# Designing a minibinder for a Plasmodium SNARE protein

The starting design is a 93-residue minibinder with two helices joined by a loop, and it has no confidently predicted position on its target, a SNARE protein from Plasmodium. All structures and binding outcomes here are predictions, not measurements.

Target sequence: MIEEENNTVHMEELERLVKNLPNQFNEKSSKCNNNLTSNISQEFYDEKKRAVTDILNKEKKKAYDDIENIKNYVLKNINIINEKNEGIRKQTDILNNERKQNLTCIINLENKIEIIKRMIM

Starting design: KKIEEKEEELYEKAKKLKKILKYLKKIKEIIEEFAKKFREAVLSSPNPDPEDIKEEISKIRKFIRRGIESNRKLLIAIIDKLEDFDKKTKEVV

Predicted complex (target, then binder):
């Protein structure tokens, strides 16, 4: 419950940061009206596109590696839990068989006691 | 009765681990959405400062790392309780 609330708050803040991103860049772009030729602007645009793509790909890889590391660790521990559950199930079966044997013994003793009571009568 | 309580406890821990996996999936989706929107914003801006670009990427990366680290600490706590569970199970003969 508390951990679910923390993740929800974190997710909402991330969504807010992503939503506000275009506004931040629009506010900063109002300074530019230099006298540039269209050829120079196209080369600058292509270089900007390549630089942004490289930075995004590098940072995305770092985040995905971190996520993959945690994911593998979580999956490993889910497998351990499954193995523990199977072990408990096997012990439960052993104990249930012992209980059945004990109940059978008790019933047999009760029948013998009832037979003895009838003989005394 | 005790054995059924231990199975239920393990089930609840597995459920918590599955919630962490779900959170990580959502983070991946947000990273892809951020990359798309960020590229569009920079390309539509005439002259963004490269240092502003690096700063915005660094900000969201730090925030994502905080969420991942919080879930890593939660995972470690669950693992520690599994080790305690193993000790109790072995002592019951």
């Amino acid at each position: 419950m508390i951990e679910e609330e923390n993740n929800t708050v974190h997710m909402e803040e991330l969504e807010r940061l992503v939503k506000n991103l275009p506004n931040q860049f629009n506010e900063k772009s109002s300074k530019c009206n230099n006298n540039l030729t269209s050829n120079i602007s196209q080369e600058f645009y292509d270089e900007k596109k390549r630089a942004v793509t490289d930075i995004l790909n590098k940072e995305k890889k770092k985040a995905y590696d971190d996520i993959e590391n945690i994911k593998n660790y979580v999956l490993k521990n889910i497998n351990i839990i499954n193995e523990k559950n199977e072990g408990i199930r096997k012990q439960t079966d052993i104990l249930n068989n012992e209980r059945k044997q004990n109940l059978t013994c008790i019933i047999n003793l009760e029948n013998k006691i009832e037979i003895i009571k009838r003989m005394i009568m | 009765k005790k054995i059924e309580e231990k199975e239920e406890e393990l089930y609840e821990k597995a459920k918590k681990l599955k919630k962490i996996l779900k959170y990580l999936k959502k983070i991946k989706e947000i990273i892809e959405e951020f990359a798309k929107k960020f590229r569009e914003a920079v390309l539509s801006s005439p002259n963004p400062d490269p240092e502003d670009i690096k700063e915005e990427i660094s900000k969201i990366r730090k925030f994502i790392r905080r969420g991942i680290e919080s879930n890593r600490k939660l995972l470690i706590a669950i693992i520690d309780k599994l080790e305690d569970f193993d000790k109790k199970t072995k002592e019951v003969v």

Each trial mutates the parent sequence, the best design so far, and is compared with it.

## 1. What does Y23T do in the first helix?

Y23T is predicted to be harmless but brings no gain. With either the aromatic tyrosine or the smaller threonine, the binder's placement is too uncertain to assign contacts. The parent sequence stays.

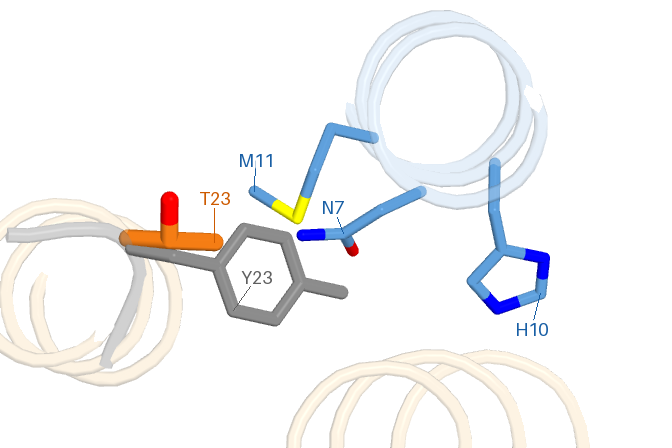
Y23T with target Asn7, His10 and Met11; close-ups show the old side chain in gray, the new in orange and target residues in blue. Only one of the repeated predictions is pictured each time, with dashes for its possible hydrogen bonds; the description keeps to bonds found in a majority of the models.

## 2. How do L24Y and I30R fare together?

The pair is predicted to be harmful and is dropped. Both mutations replace aliphatic side chains in the first helix with more polar ones. Losing hydrophobic surface may matter, but no reliable placement exists to show this or to single out either mutation.

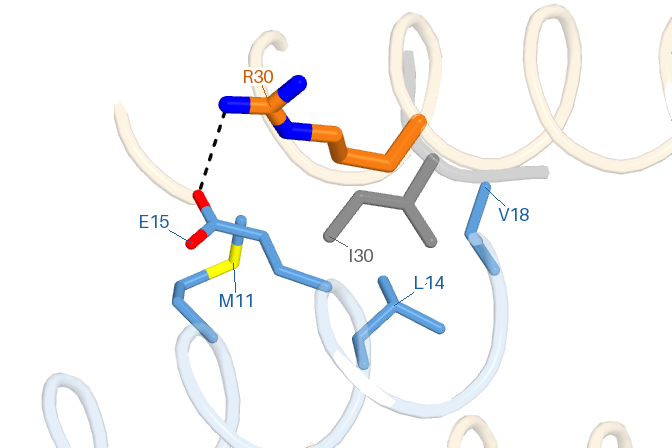
I30R with target Met11, Leu14, Glu15 and Val18.

## 3. What follows from E56D in the second helix?

E56D is predicted to be neutral and is not kept. It shortens the side chain while preserving its negative charge, and the binder's position remains unresolved.

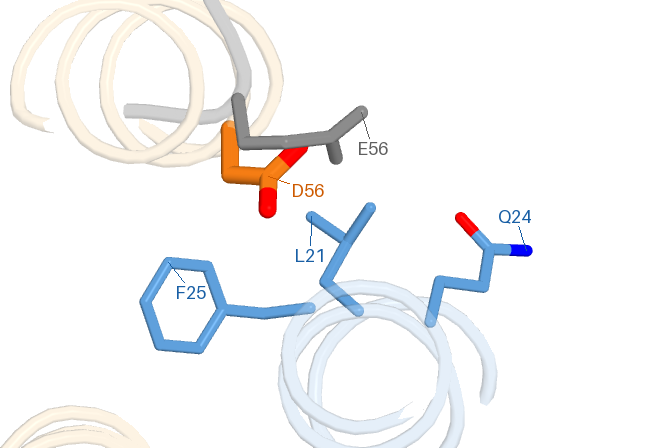
E56D with target Leu21, Gln24 and Phe25.

## 4. What happens with I3P and R72W?

Together they are predicted to stabilize the complex greatly, and both enter the parent sequence. The binder now has a defined position. Its Pro3, at the start of the first helix, grazes target Ile88 and Thr92, while its Trp72, in the second, rests against target Asn69, Ile70 and Tyr73. A broad aromatic ring plausibly suits that largely hydrophobic patch better than arginine, though neither mutation is tested alone.

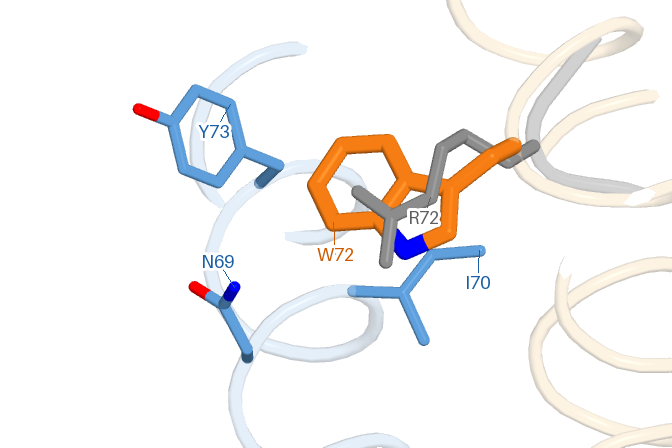
R72W with target Asn69, Ile70 and Tyr73.

## 5. How does the first helix take E7L and Y23N?

This pair is predicted to be helpful and is carried forward. Binder Glu7 lay against target Ile88; leucine keeps that contact and adds Asn85. Binder Tyr23 leaned on target Asn7 and Met11; asparagine stays against Met11 and hydrogen-bonds to Asn7. Binder Lys16 also gains a salt bridge to target Glu4 as binder Lys19 loses one. Matching nonpolar with nonpolar and amide with amide could explain the gain, but the contributions cannot be separated.

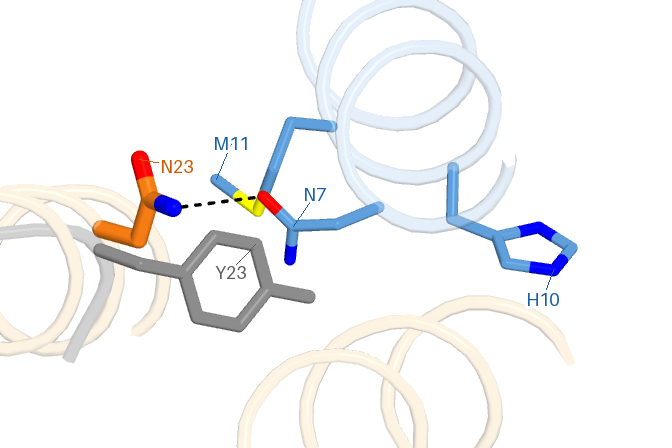
Y23N with target Asn7, His10 and Met11.

## 6. What comes of E33L and P46I?

They are predicted to be harmless, with no benefit, so the parent sequence stands. In the first helix, binder Leu33 meets target Val18 just as glutamate did. In the loop, position 46 stays on target Leu36 and trades Asn33 for Cys32 and Asn35.

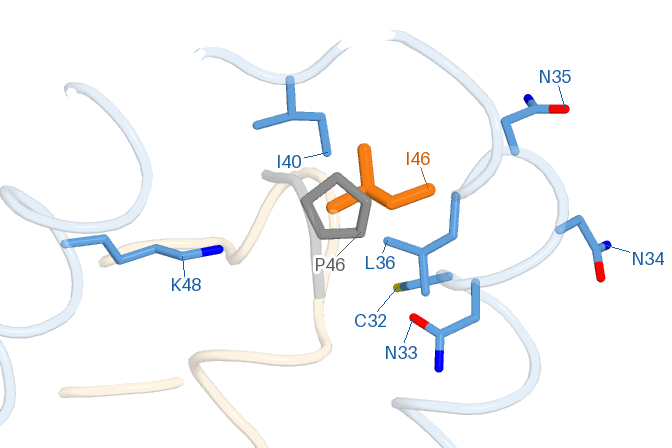
P46I with target Cys32, Asn33, Asn34, Asn35, Leu36, Ile40 and Lys48.

## 7. Do S44R and E56I make a difference?

The combination is predicted to be neutral and is set aside. Binder position 44, late in the first helix, merely shifts a glancing contact from target Ser29 to Asn26. Binder Glu56 had a hydrogen bond to target Gln24 and a salt bridge to Lys28; isoleucine loses both, keeps Phe25 and adds Leu21. Hydrophobic packing may compensate, as may a new salt bridge from binder Asp52 to target Lys28.

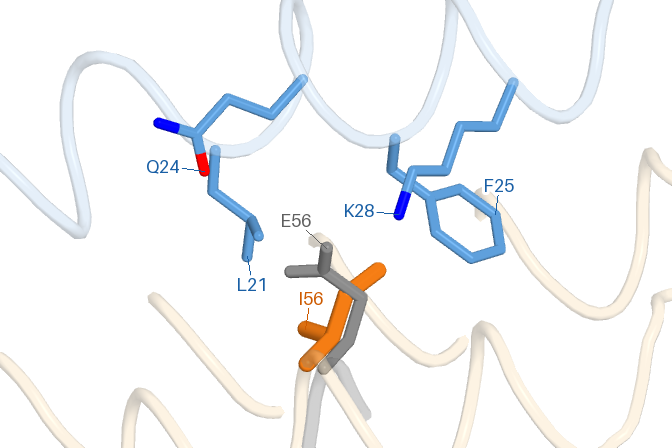
E56I with target Leu21, Gln24, Phe25 and Lys28.

## 8. What is the effect of V42A and K73L?

These mutations are predicted to be harmless, though not an advance, and are not retained. Binder Val42, in the first helix, sat against target Lys48 and Val52, with a backbone hydrogen bond to Lys48; alanine only brushes Val52. New contacts from binder Pro48, Pro50 and Ile53 may offset the loss. Binder position 73, in the second helix, just reaches target Glu3 either way.

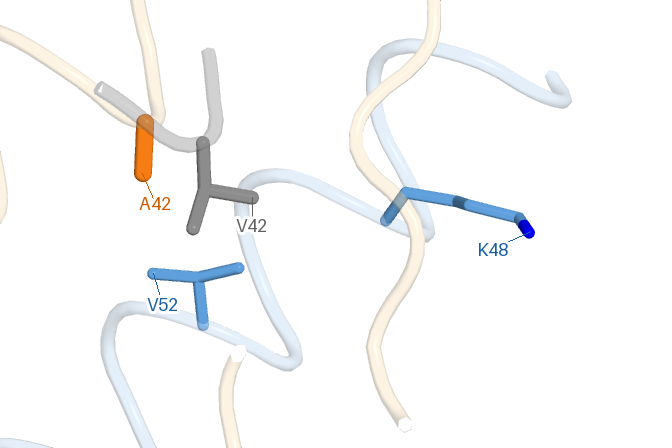
V42A with target Lys48 and Val52.

## 9. How does the loop respond to P48L?

P48L is predicted to leave stability about unchanged, and proline stays. Its ring rested on target Lys48, whereas the more flexible leucine skims target Lys28, Ser29, Cys32 and Lys48 without settling against any.

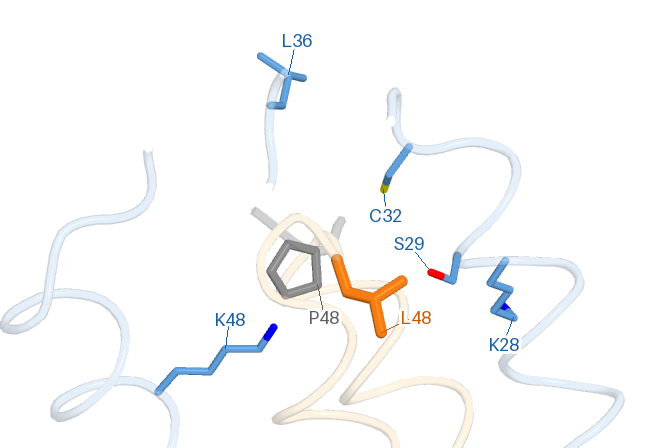
P48L with target Lys28, Ser29, Cys32, Leu36 and Lys48.

## 10. What does F38V do in the first helix?

F38V is predicted to be harmless, but it offers no gain and is not adopted. Valine meets target Phe25 and Leu56 as phenylalanine did, and binder Phe34 gains contact with that leucine. This hydrophobic patch apparently does not require a ring at position 38.

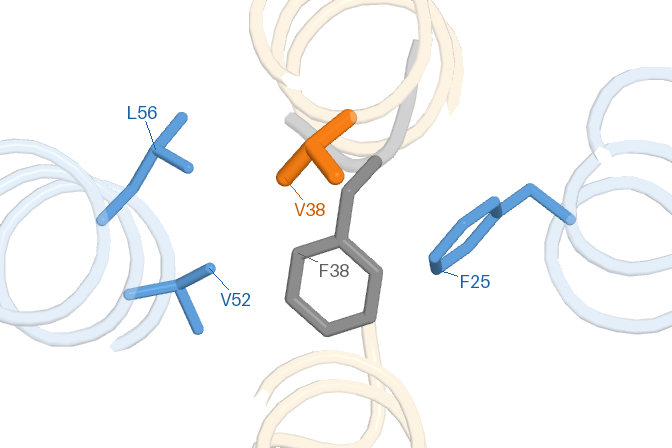
F38V with target Phe25, Val52 and Leu56.

## 11. How does the second helix take I68W and K73Y?

The pair is predicted to destabilize the complex severely and is discarded. Binder Ile68 fitted against target Ala63 and Ile67; tryptophan lies on Asp66 and Ile70 instead. Binder Tyr73, like the lysine before it, hardly reaches target Glu3. The bulky tryptophan, displaced from a small nonpolar site, is the likelier cause, although the trial does not isolate it.

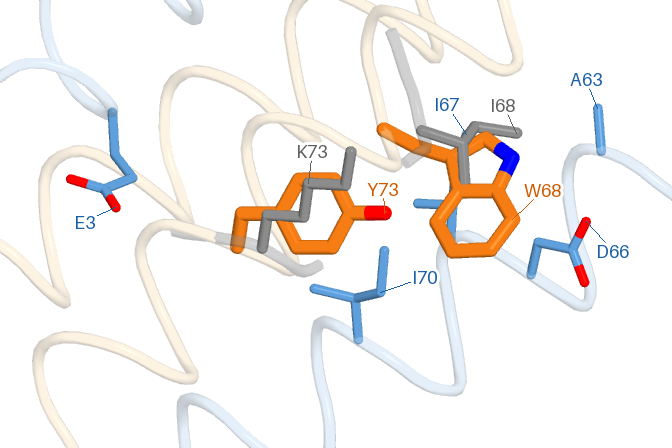
I68W and K73Y with target Glu3, Ala63, Asp66, Ile67 and Ile70.

## 12. What results from P48I and F85Y?

They are predicted to be neutral, leaving the parent sequence in place. In the loop, isoleucine exchanges proline's firmer contact with target Lys48 for light touches on it and Cys32. In the second helix, binder Phe85 grazed target Lys84, and tyrosine also grazes Ile88. Both positions appear peripheral.

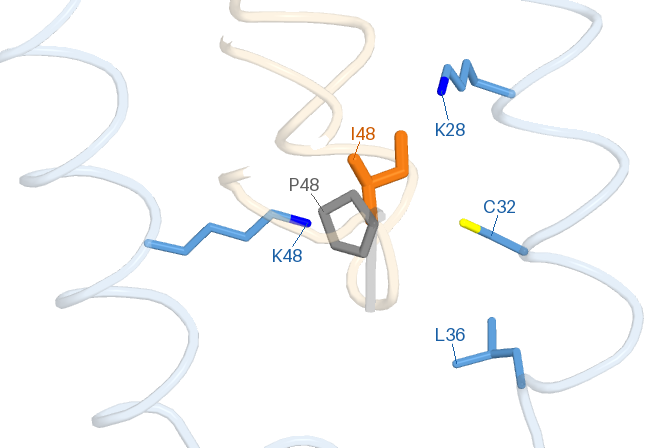
P48I with target Lys28, Cys32, Leu36 and Lys48.

## 13. Do K19H and N47V shift the balance?

The two are predicted to be harmless, without improvement, and neither is kept. Binder position 19, in the first helix, moves a faint contact from target Thr8 to Asn7. In the loop, binder Asn47 had no consistent partner, and valine only brushes target Lys48.

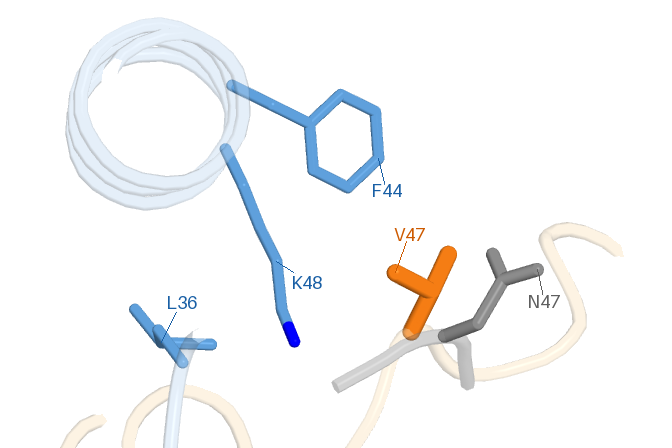
N47V with target Leu36, Phe44 and Lys48.

## 14. What does G67A do in the second helix?

G67A is predicted to stabilize the complex and joins the parent sequence. Glycine lightly touched target His10 and Leu14; alanine extends this to Asn7 and Met11. Elsewhere, binder Phe34 gains target Val18 and Leu56, and binder Phe38 gains Val52. The new methyl group's own contacts are slight, so the benefit may come from alanine's stronger preference for helices.

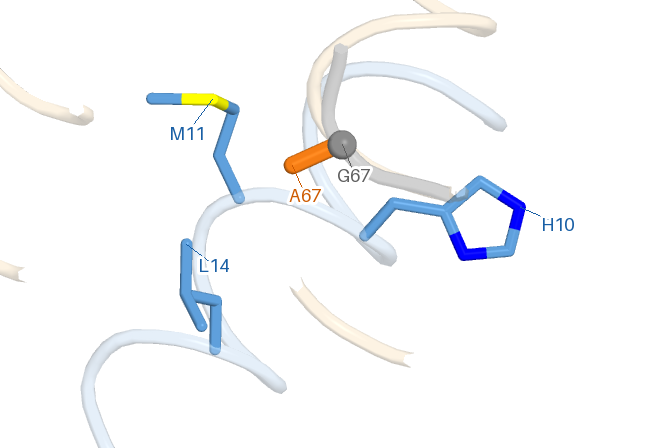
G67A with target His10, Met11 and Leu14.

## 15. What happens with L43D near the end of the first helix?

L43D is predicted to be harmful, so leucine stays. It nestled against target Tyr45, Lys48 and Lys49, while aspartate scarcely reaches Lys49. Nearby lysines might seem to invite an acid, but their long hydrocarbon stems and the tyrosine ring probably favor a nonpolar partner.

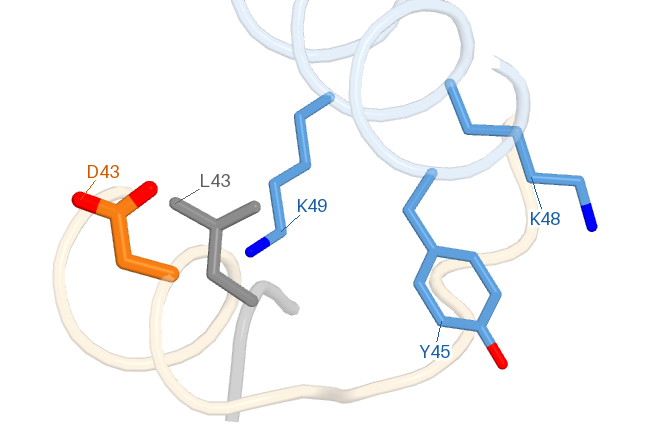
L43D with target Tyr45, Lys48 and Lys49.

## 16. How does L74M fare in the second helix?

L74M is predicted to be neutral and is not taken up. Methionine lies against target Glu3, Glu4 and Asn7 just as leucine does, suggesting that either hydrophobic side chain fits.

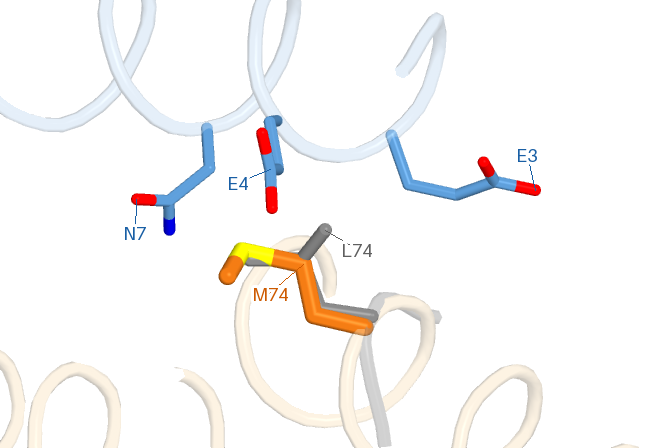
L74M with target Glu3, Glu4 and Asn7.

## 17. What does L43D do alongside K59Q?

This combination is predicted to destabilize the complex and is dropped. Binder Asp43 makes a backbone hydrogen bond to target Lys49 but again loses leucine's packing. In the second helix, binder Lys59 rested on target Leu17, whereas glutamine finds no lasting partner. Since L43D alone is predicted to be harmful, it could account for the result.

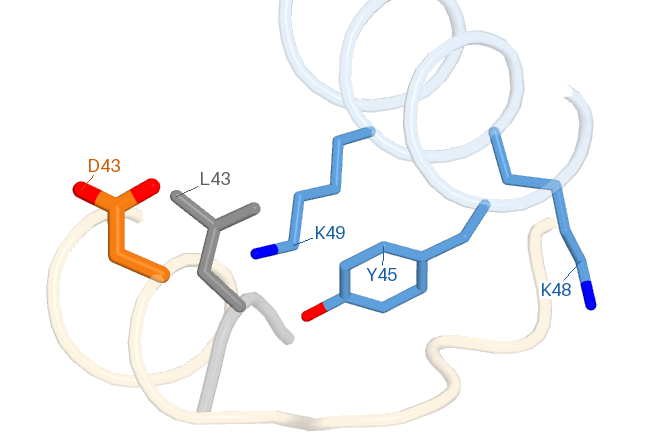
L43D with target Tyr45, Lys48 and Lys49.

## What this target wants from a binder

The best design carries I3P, E7L, Y23N, G67A and R72W. It is predicted to bind far better than the starting design, with a confidently modelled interface.

Final design: KKPEEKLEELYEKAKKLKKILKNLKKIKEIIEEFAKKFREAVLSSPNPDPEDIKEEISKIRKFIRRAIESNWKLLIAIIDKLEDFDKKTKEVV

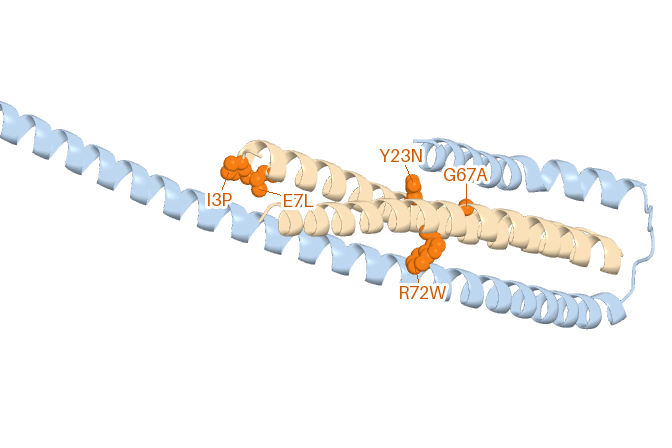
The final complex, with the target in pale blue, the binder in pale orange and side chains that differ from the start as orange spheres.

The predictions favor long hydrophobic faces laid against the target's helices. In the binder's first helix, Leu7, Leu10 and Leu17 cover the target from Val74 to Ile88. Binder Leu24, Ile27 and Ile30 meet target Ile67, Ile70, Met11 and Leu14, while binder Phe34 and Phe38 cover target Val18, Leu21, Phe25, Val52 and Leu56. Valine also serves at binder position 38, and leucine is favored at 43.

In the second helix, the predictions favor alanine over glycine at 67, a compact hydrophobic residue at 68, and leucine or methionine at 74. Tryptophan at 72 is supported too, though only in combination with Pro3.

Polar partners complete the modelled interface. Binder Asn23, Ser70 and Asn71 hydrogen-bond to target Asn7, and salt bridges include binder Lys16 to target Glu4 and binder Asp52 to target Lys28.

The loop tolerates the substitutions tried without gaining from them. The predictions argue against aspartate at binder position 43, against combining bulky aromatics at 68 and 73 and, less securely, against making 24 and 30 more polar together.